# Shaping a nanobody against sporulation protein F

The surface this nanobody covers consists of a helix near the target's N-terminus, a neighbouring loop and the start of its last helix, where hydrophobic side chains lie among acidic ones. The target is stage 0 sporulation protein F, a response regulator from Bacillaceae.

Target sequence: MVILVVDDEIGIRLLLEDILSHEGFTVITAENGKEALKQIEIHSIDLMMLDYKLPIIDGIEVVQHLHKNNCGIPVILMSGLIETASEKTENFPQVKSLLEKPFDIQKVVQLVKDILAKSS

Starting nanobody: QVQLVESGGGSVQAGGSLRLSCAASGTTSSIDFMGWFRQAPGKEREGVAALRVGTGRTYYADSVKGRFTVSLDNAKNTVYLQMNSLKPEDTALYYCAAFVFRMDGGIYGGPIIYWGQGTQVTVSA

Structure prediction before any mutation:
Amino acid sequence: MVILVVDDEIGIRLLLEDILSHEGFTVITAENGKEALKQIEIHSIDLMMLDYKLPIIDGIEVVQHLHKNNCGIPVILMSGLIETASEKTENFPQVKSLLEKPFDIQKVVQLVKDILAKSS
Amino acid sequence: QVQLVESGGGSVQAGGSLRLSCAASGTTSSIDFMGWFRQAPGKEREGVAALRVGTGRTYYADSVKGRFTVSLDNAKNTVYLQMNSLKPEDTALYYCAAFVFRMDGGIYGGPIIYWGQGTQVTVSA
Repeated sequence: MVILVVDDEIGIRLLLEDILSHEGFTVITAENGKEALKQIEIHSIDLMMLDYKLPIIDGIEVVQHLHKNNCGIPVILMSGLIETASEKTENFPQVKSLLEKPFDIQKVVQLVKDILAKSS
Repeated sequence: QVQLVESGGGSVQAGGSLRLSCAASGTTSSIDFMGWFRQAPGKEREGVAALRVGTGRTYYADSVKGRFTVSLDNAKNTVYLQMNSLKPEDTALYYCAAFVFRMDGGIYGGPIIYWGQGTQVTVSA
């Protein structure tokens, strides 16, 4: 199972890569939306953890790209502004869950496992 | 509290190599990650490489992958950055950083980040 973590903050990328790798997932990271789209083209991604606010190509633009191309990668959208993110993404079936920042690490691990179990 | 002291910066021609060192002192047992950041003139500070203390897992920015290597000498509490095949765009002030992840009841509240003073790396064409 390959997880793509997209966040422009290196601390969050390091933390999420560390905890998810400990759980046995393969983790790939990107620091912006442009690199995220590149990684999707190169790798078979099973789940994407996507920051709503990103430089260059933001999180909503990444979701729109997935939708336009009929890409079924499930997305956990991370935001400090959960209400706004919910409104902007409510019509995109790729977005399986919203994760508010700051987040509970144990809830992150369980959320990832729950979404991936449904995809099998 | 953690104190970080970098060394090893300097000037080299493109294609050359440098090795940066960062000695940590203080309450070093609490450190979760050690890593290197850089800031070029007129740019934001960016992450270069990091290492998970304990496991030794390494993490690299795409721009340096294959050219830079981060390593840790646990006996000396010293992290190194071996920089090979240097390019003019690698010119920057390089900072060592130590991350202590704060957890309040399992909720990630953001890392405490300790910074070194920085060491200049200049790569001429």

Every structure and every change in binding here is computed, with nothing measured. Residues are numbered sequentially along each chain, without an antibody scheme, and belong to the nanobody unless marked as the target's. Each round builds on the best design so far, and its substitutions carry forward only if it comes out ahead.

## Round 1: F33->M, R52->N, I107->S

What does one substitution in each CDR do?

Result: Predicted affinity falls. Neither this variant nor the starting design can be placed reliably on the target, so contacts cannot say why.

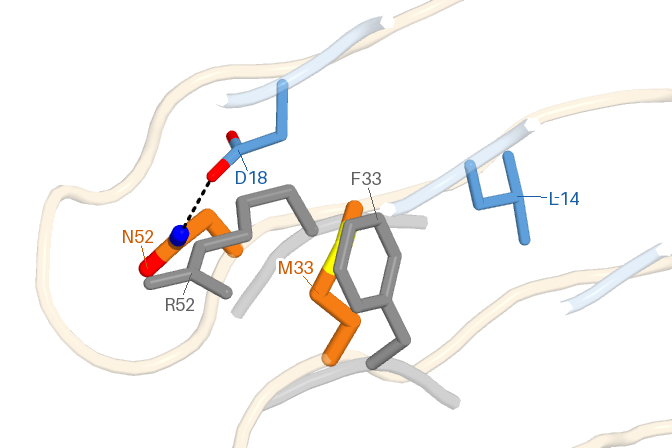
F33->M and R52->N beside target L14 and D18, with old side chains gray, new ones orange and target residues blue. Dashes in these pictures mark polar contacts in a single prediction; the text goes by what most predictions agree on, which may be fewer bonds.

## Round 2: F33->Y, F99->Y, G105->T, I107->T

What if CDR1 and CDR3 gain hydroxyl groups?

Result: The variant comes out behind in the prediction. Its placement is again too uncertain to interpret, and the starting design stays.

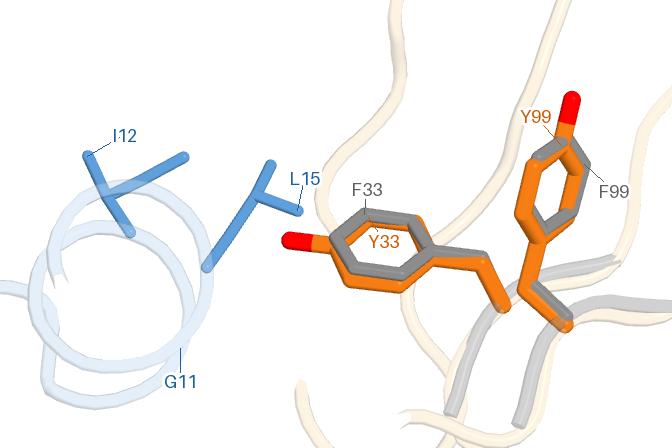
F33->Y and F99->Y near target G11, I12 and L15, with the old binder overlaid on the new pose.

## Round 3: Y59->Q

How does glutamine compare with tyrosine in CDR2?

Result: Predicted affinity rises, and Q59 is kept. The nanobody now has a defined pose, with Q59 resting against target L14 and E17 and hydrogen-bonding to that leucine's backbone. The flexible amide plausibly helps settle CDR2 on the helix.

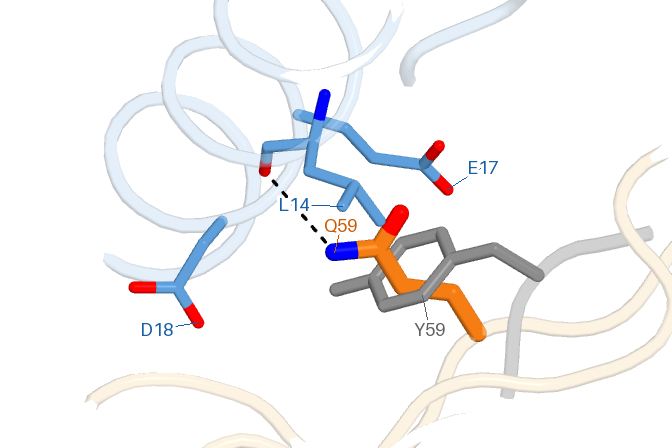
Y59->Q beside target L14, E17 and D18.

## Round 4: Y108->V, G110->P

What follows from a smaller side chain and a stiffer backbone in CDR3?

Result: The pair comes out ahead in the prediction and carries forward. V108 gives up tyrosine's hydrogen bonds to target E9 and I12, but still meets target L15 and I105 and pairs backbones with target F103. P110, like the glycine, only grazes target E9, while P111 gains contact with target G11. Valine's fit or proline's rigidity could be responsible.

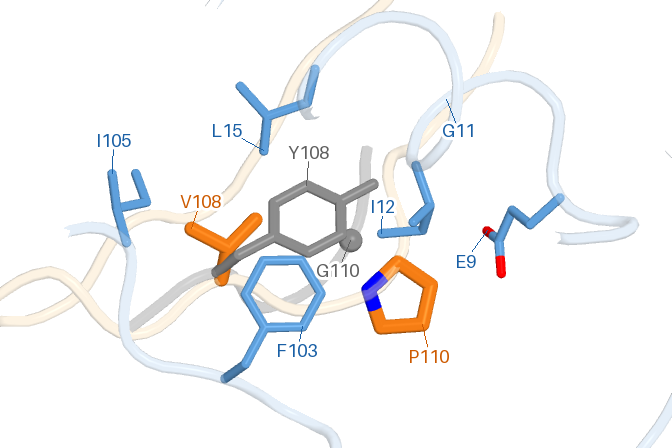
Y108->V and G110->P among target E9, G11, I12, L15, F103 and I105.

## Round 5: A50->W, G106->T, V108->F, P110->Y

How does added bulk in CDR2 and CDR3 fare?

Result: Predicted affinity falls. W50 presses on target L14, which alanine only brushes, T106 adds a hydrogen bond to target D104, and Y110 reaches target K101. These gains leave the loss unexplained: more contact need not mean a better interface.

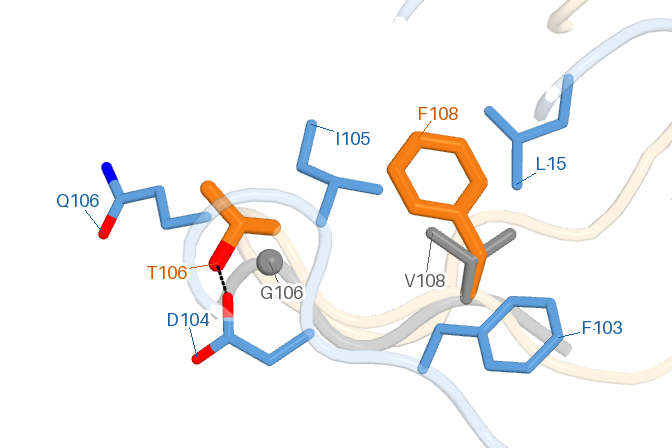
V108->F and G106->T near target L15, F103, D104 and I105.

## Round 6: Q59->Y, F101->Y, P111->Y

What do three tyrosines bring?

Result: They come out behind in the prediction. The pose shifts, with Y101 hydrogen-bonding to target D18 and Y111 pairing backbones with target F103, while position 59 loses its bond to target L14. The rearrangement makes blame hard to assign.

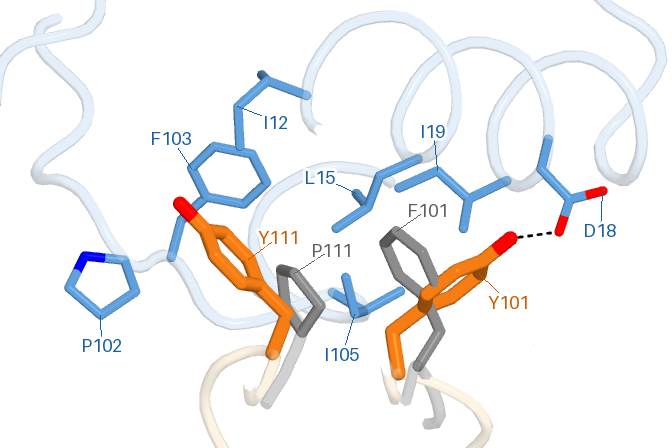
P111->Y and F101->Y near target L15, D18 and F103, with the old binder overlaid on the new pose.

## Round 7: Q59->Y, V108->Y, G109->L

What if two original tyrosines return alongside a new leucine?

Result: Predicted affinity falls sharply, and no dependable pose remains. Both the Q59 hydrogen bond and valine's compact fit against target L15 and I105 are given up, and either may matter.

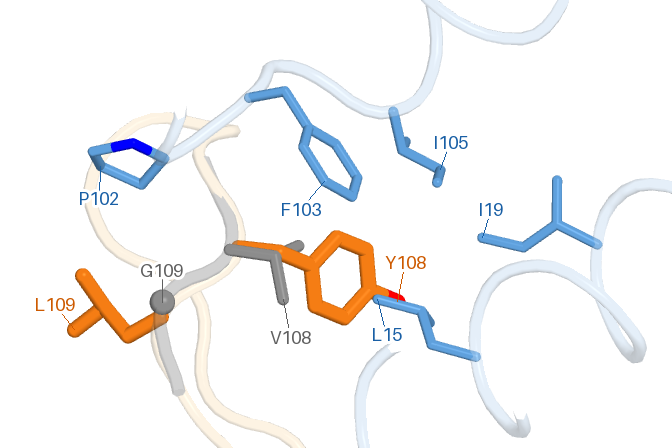
V108->Y and G109->L near target L15, P102, F103 and I105.

## Round 8: A50->R, R57->H, F101->W

What comes of relocating a CDR2 arginine and enlarging a CDR3 ring?

Result: The design comes out far behind in the prediction, with its placement uncertain. Replacing R57 removes a salt bridge to target D18 and a hydrogen bond to target H22. The larger R50 and W101 may also crowd the helix.

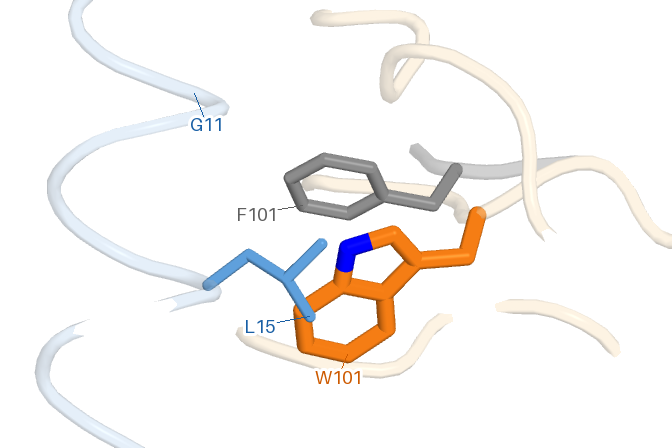
F101->W beside target G11 and L15.

## Round 9: A50->D, R57->G, G106->D

How does a more negative nanobody do?

Result: Predicted affinity falls steeply, and the model finds no settled pose. The R57 salt bridge is again removed, and the aspartates may be repelled by a surface carrying target E17, D18 and D104.

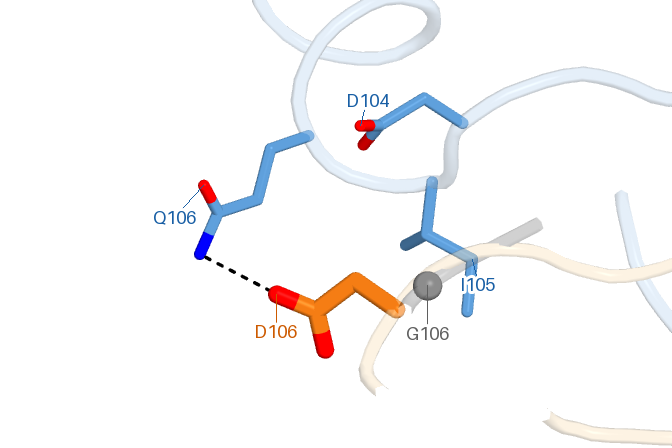
G106->D beside target D104, I105 and Q106.

## Round 10: F33->L, F99->M, I107->K

What happens when two rings go and a lysine arrives?

Result: This set lands far behind in the prediction and cannot be placed reliably. Beforehand, F33 and F99 both lean on target L14, and I107 lies along target P102, F103 and D104. Disturbing both patches probably costs hydrophobic packing.

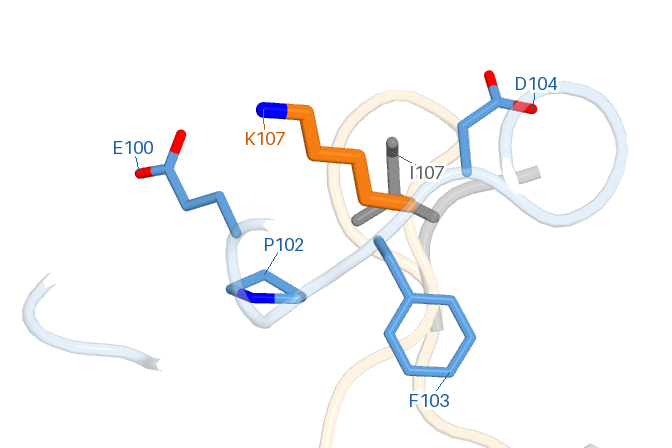
I107->K near target E100, P102, F103 and D104.

## Round 11: M103->Q, P111->L

What do glutamine and leucine do in CDR3?

Result: Predicted affinity falls a long way, leaving no trustworthy pose. M103 only skims target I105, whereas P111 sits against target E9 and G11. Losing proline is the likelier cause, though it is not isolated here.

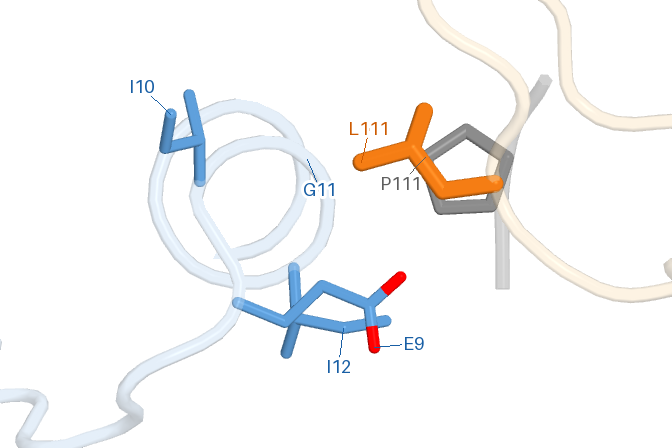
P111->L near target E9, G11 and I12, overlaid on the earlier pose.

## Round 12: R52->N, Q59->Y, F101->Y

How do tyrosines at 59 and 101 behave with asparagine at 52?

Result: The combination comes out ahead in the prediction and is kept. Target D18 trades salt bridges with R52 and R57 for hydrogen bonds with N52 and Y59, and R57 moves to target S21. Y101 retains phenylalanine's packing and adds a hydrogen bond to the backbone of target G11. Each substitution also appears in an earlier losing set, so its companions seem to matter.

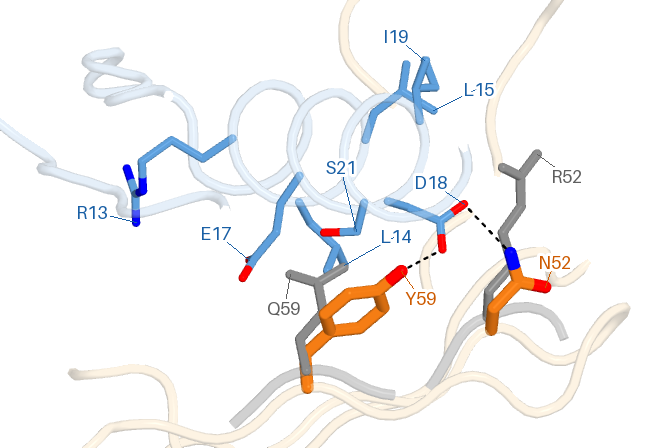
Q59->Y and R52->N beside target L14, E17, D18 and S21.

## Round 13: F33->L, R57->Q, G106->H, I113->P

Where do these changes across all three CDRs lead?

Result: Predicted affinity falls heavily. L33 preserves its contacts and H106 adds a hydrogen bond to target Q106, but Q57 lets go of target S21, A50 leaves target L14, and Y101 leaves target G11 for target D18. P113 makes no lasting contact, yet could reshape CDR3.

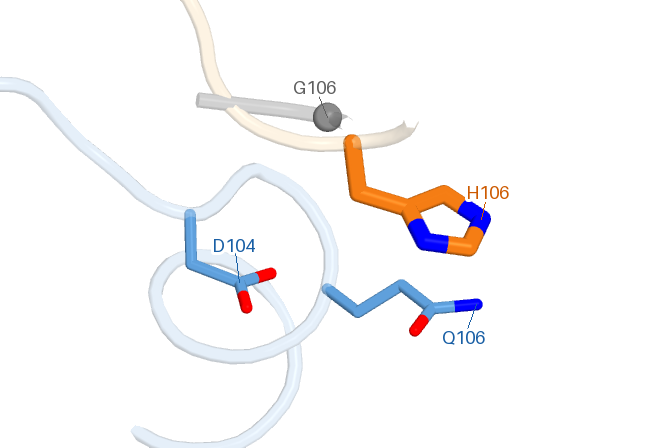
G106->H beside target D104 and Q106.

## Round 14: D32->S, F33->M, M103->L, G109->L

What if CDR1 sheds an acid and a ring while CDR3 gains leucines?

Result: Predicted affinity rises, and all four carry forward. M33 still covers target L14 and D18, L103 still meets target I105, and S32 and L109 make no stable contact. The gains lie elsewhere: Y59 on target S21, P111 on target I12 and framework W115 on target I10. Closer seating or reduced negative charge could explain the rise.

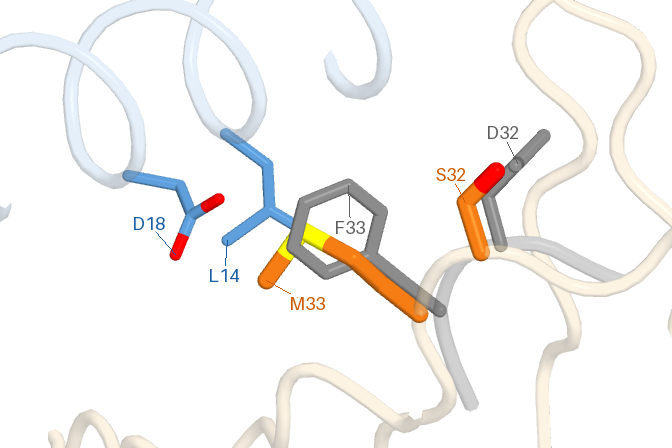
F33->M and D32->S with target L14 and D18.

## Round 15: P111->Y

What does tyrosine at 111 do alone?

Result: It comes out far behind in the prediction, and the pose becomes unreliable. Proline nestles against target G11 and I12. Since glycine allows a close approach, a compact, rigid ring probably suits this spot better than a large aromatic one.

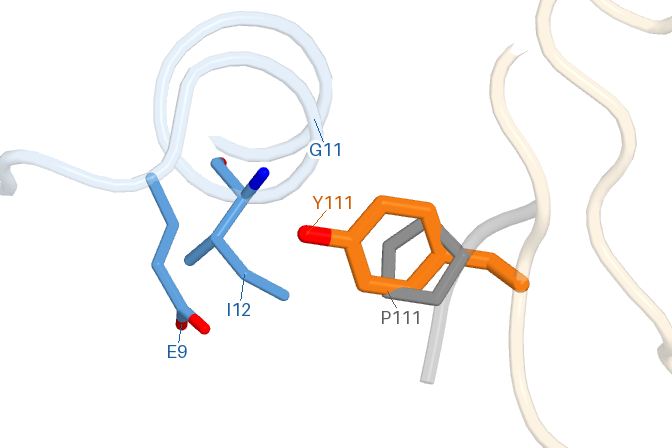
P111->Y near target E9, G11 and I12, overlaid on the earlier pose.

## Round 16: G105->Y, I107->S, V108->Y, P111->V

How does a broader remodelling of CDR3 turn out?

Result: Predicted affinity falls markedly, with no clear placement. I107 and V108 normally lie against target F103, and P111 against the helix, so several supports may be weakened together.

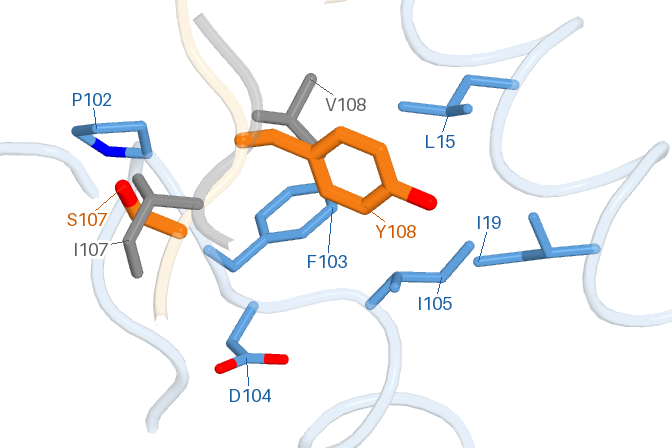
V108->Y and I107->S near target L15, P102, F103 and I105.

## Round 17: G105->R

What does an arginine in CDR3 do?

Result: The prediction is about level, and the best design so far stands. Like glycine, R105 only brushes target D104, forming no salt bridge.

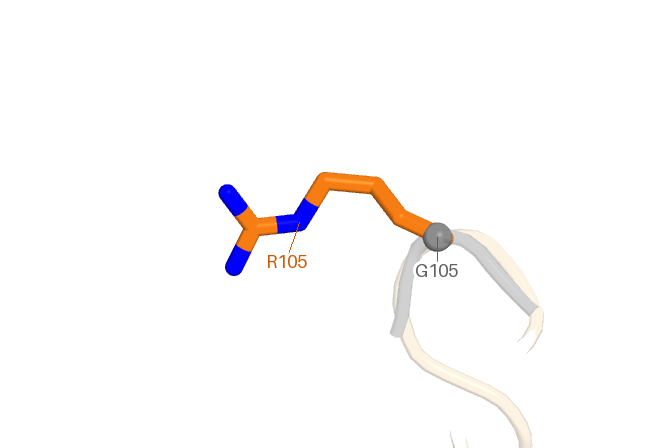
G105->R, with no target residue close enough to draw.

## What this target wants from a binder

The best design overall comes from round 14, far ahead of the start in predicted affinity and with a confidently modelled interface. It carries D32->S, F33->M, R52->N, F101->Y, M103->L, Y108->V, G109->L and G110->P, with tyrosine restored at 59.

Final nanobody: QVQLVESGGGSVQAGGSLRLSCAASGTTSSISMMGWFRQAPGKEREGVAALNVGTGRTYYADSVKGRFTVSLDNAKNTVYLQMNSLKPEDTALYYCAAFVYRLDGGIVLPPIIYWGQGTQVTVSA

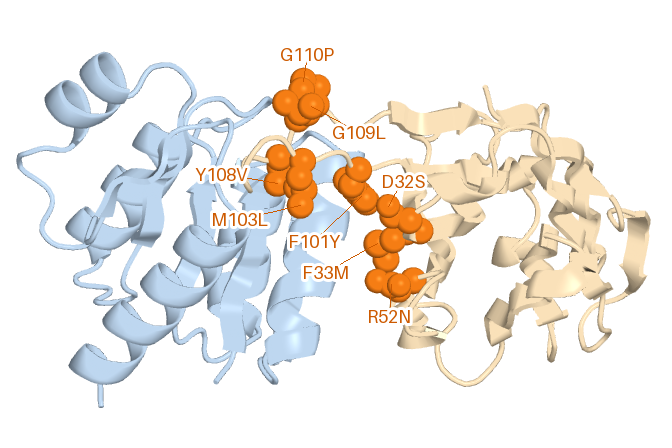
The final complex, with the target pale blue, the binder pale orange and side chains that differ from the start as orange spheres.

The predictions favor hydrophobic cover for target I10, G11, L14 and L15, supplied by M33, F99, Y101 and framework F37 and W115. Against the region from target P102 to I105, they favor aliphatic L103, I107 and V108, with backbone hydrogen bonds from G106 and V108. Target D18 is served by neutral hydrogen-bond donors, N52 and Y59.

The clearest thing to keep is compact proline at 111, where tyrosine alone causes a large predicted loss. The predictions also disfavor enlarging A50 or G106, replacing R57, making position 107 polar or putting an aromatic ring at 108, although each of those lessons rests on substitutions made in combination.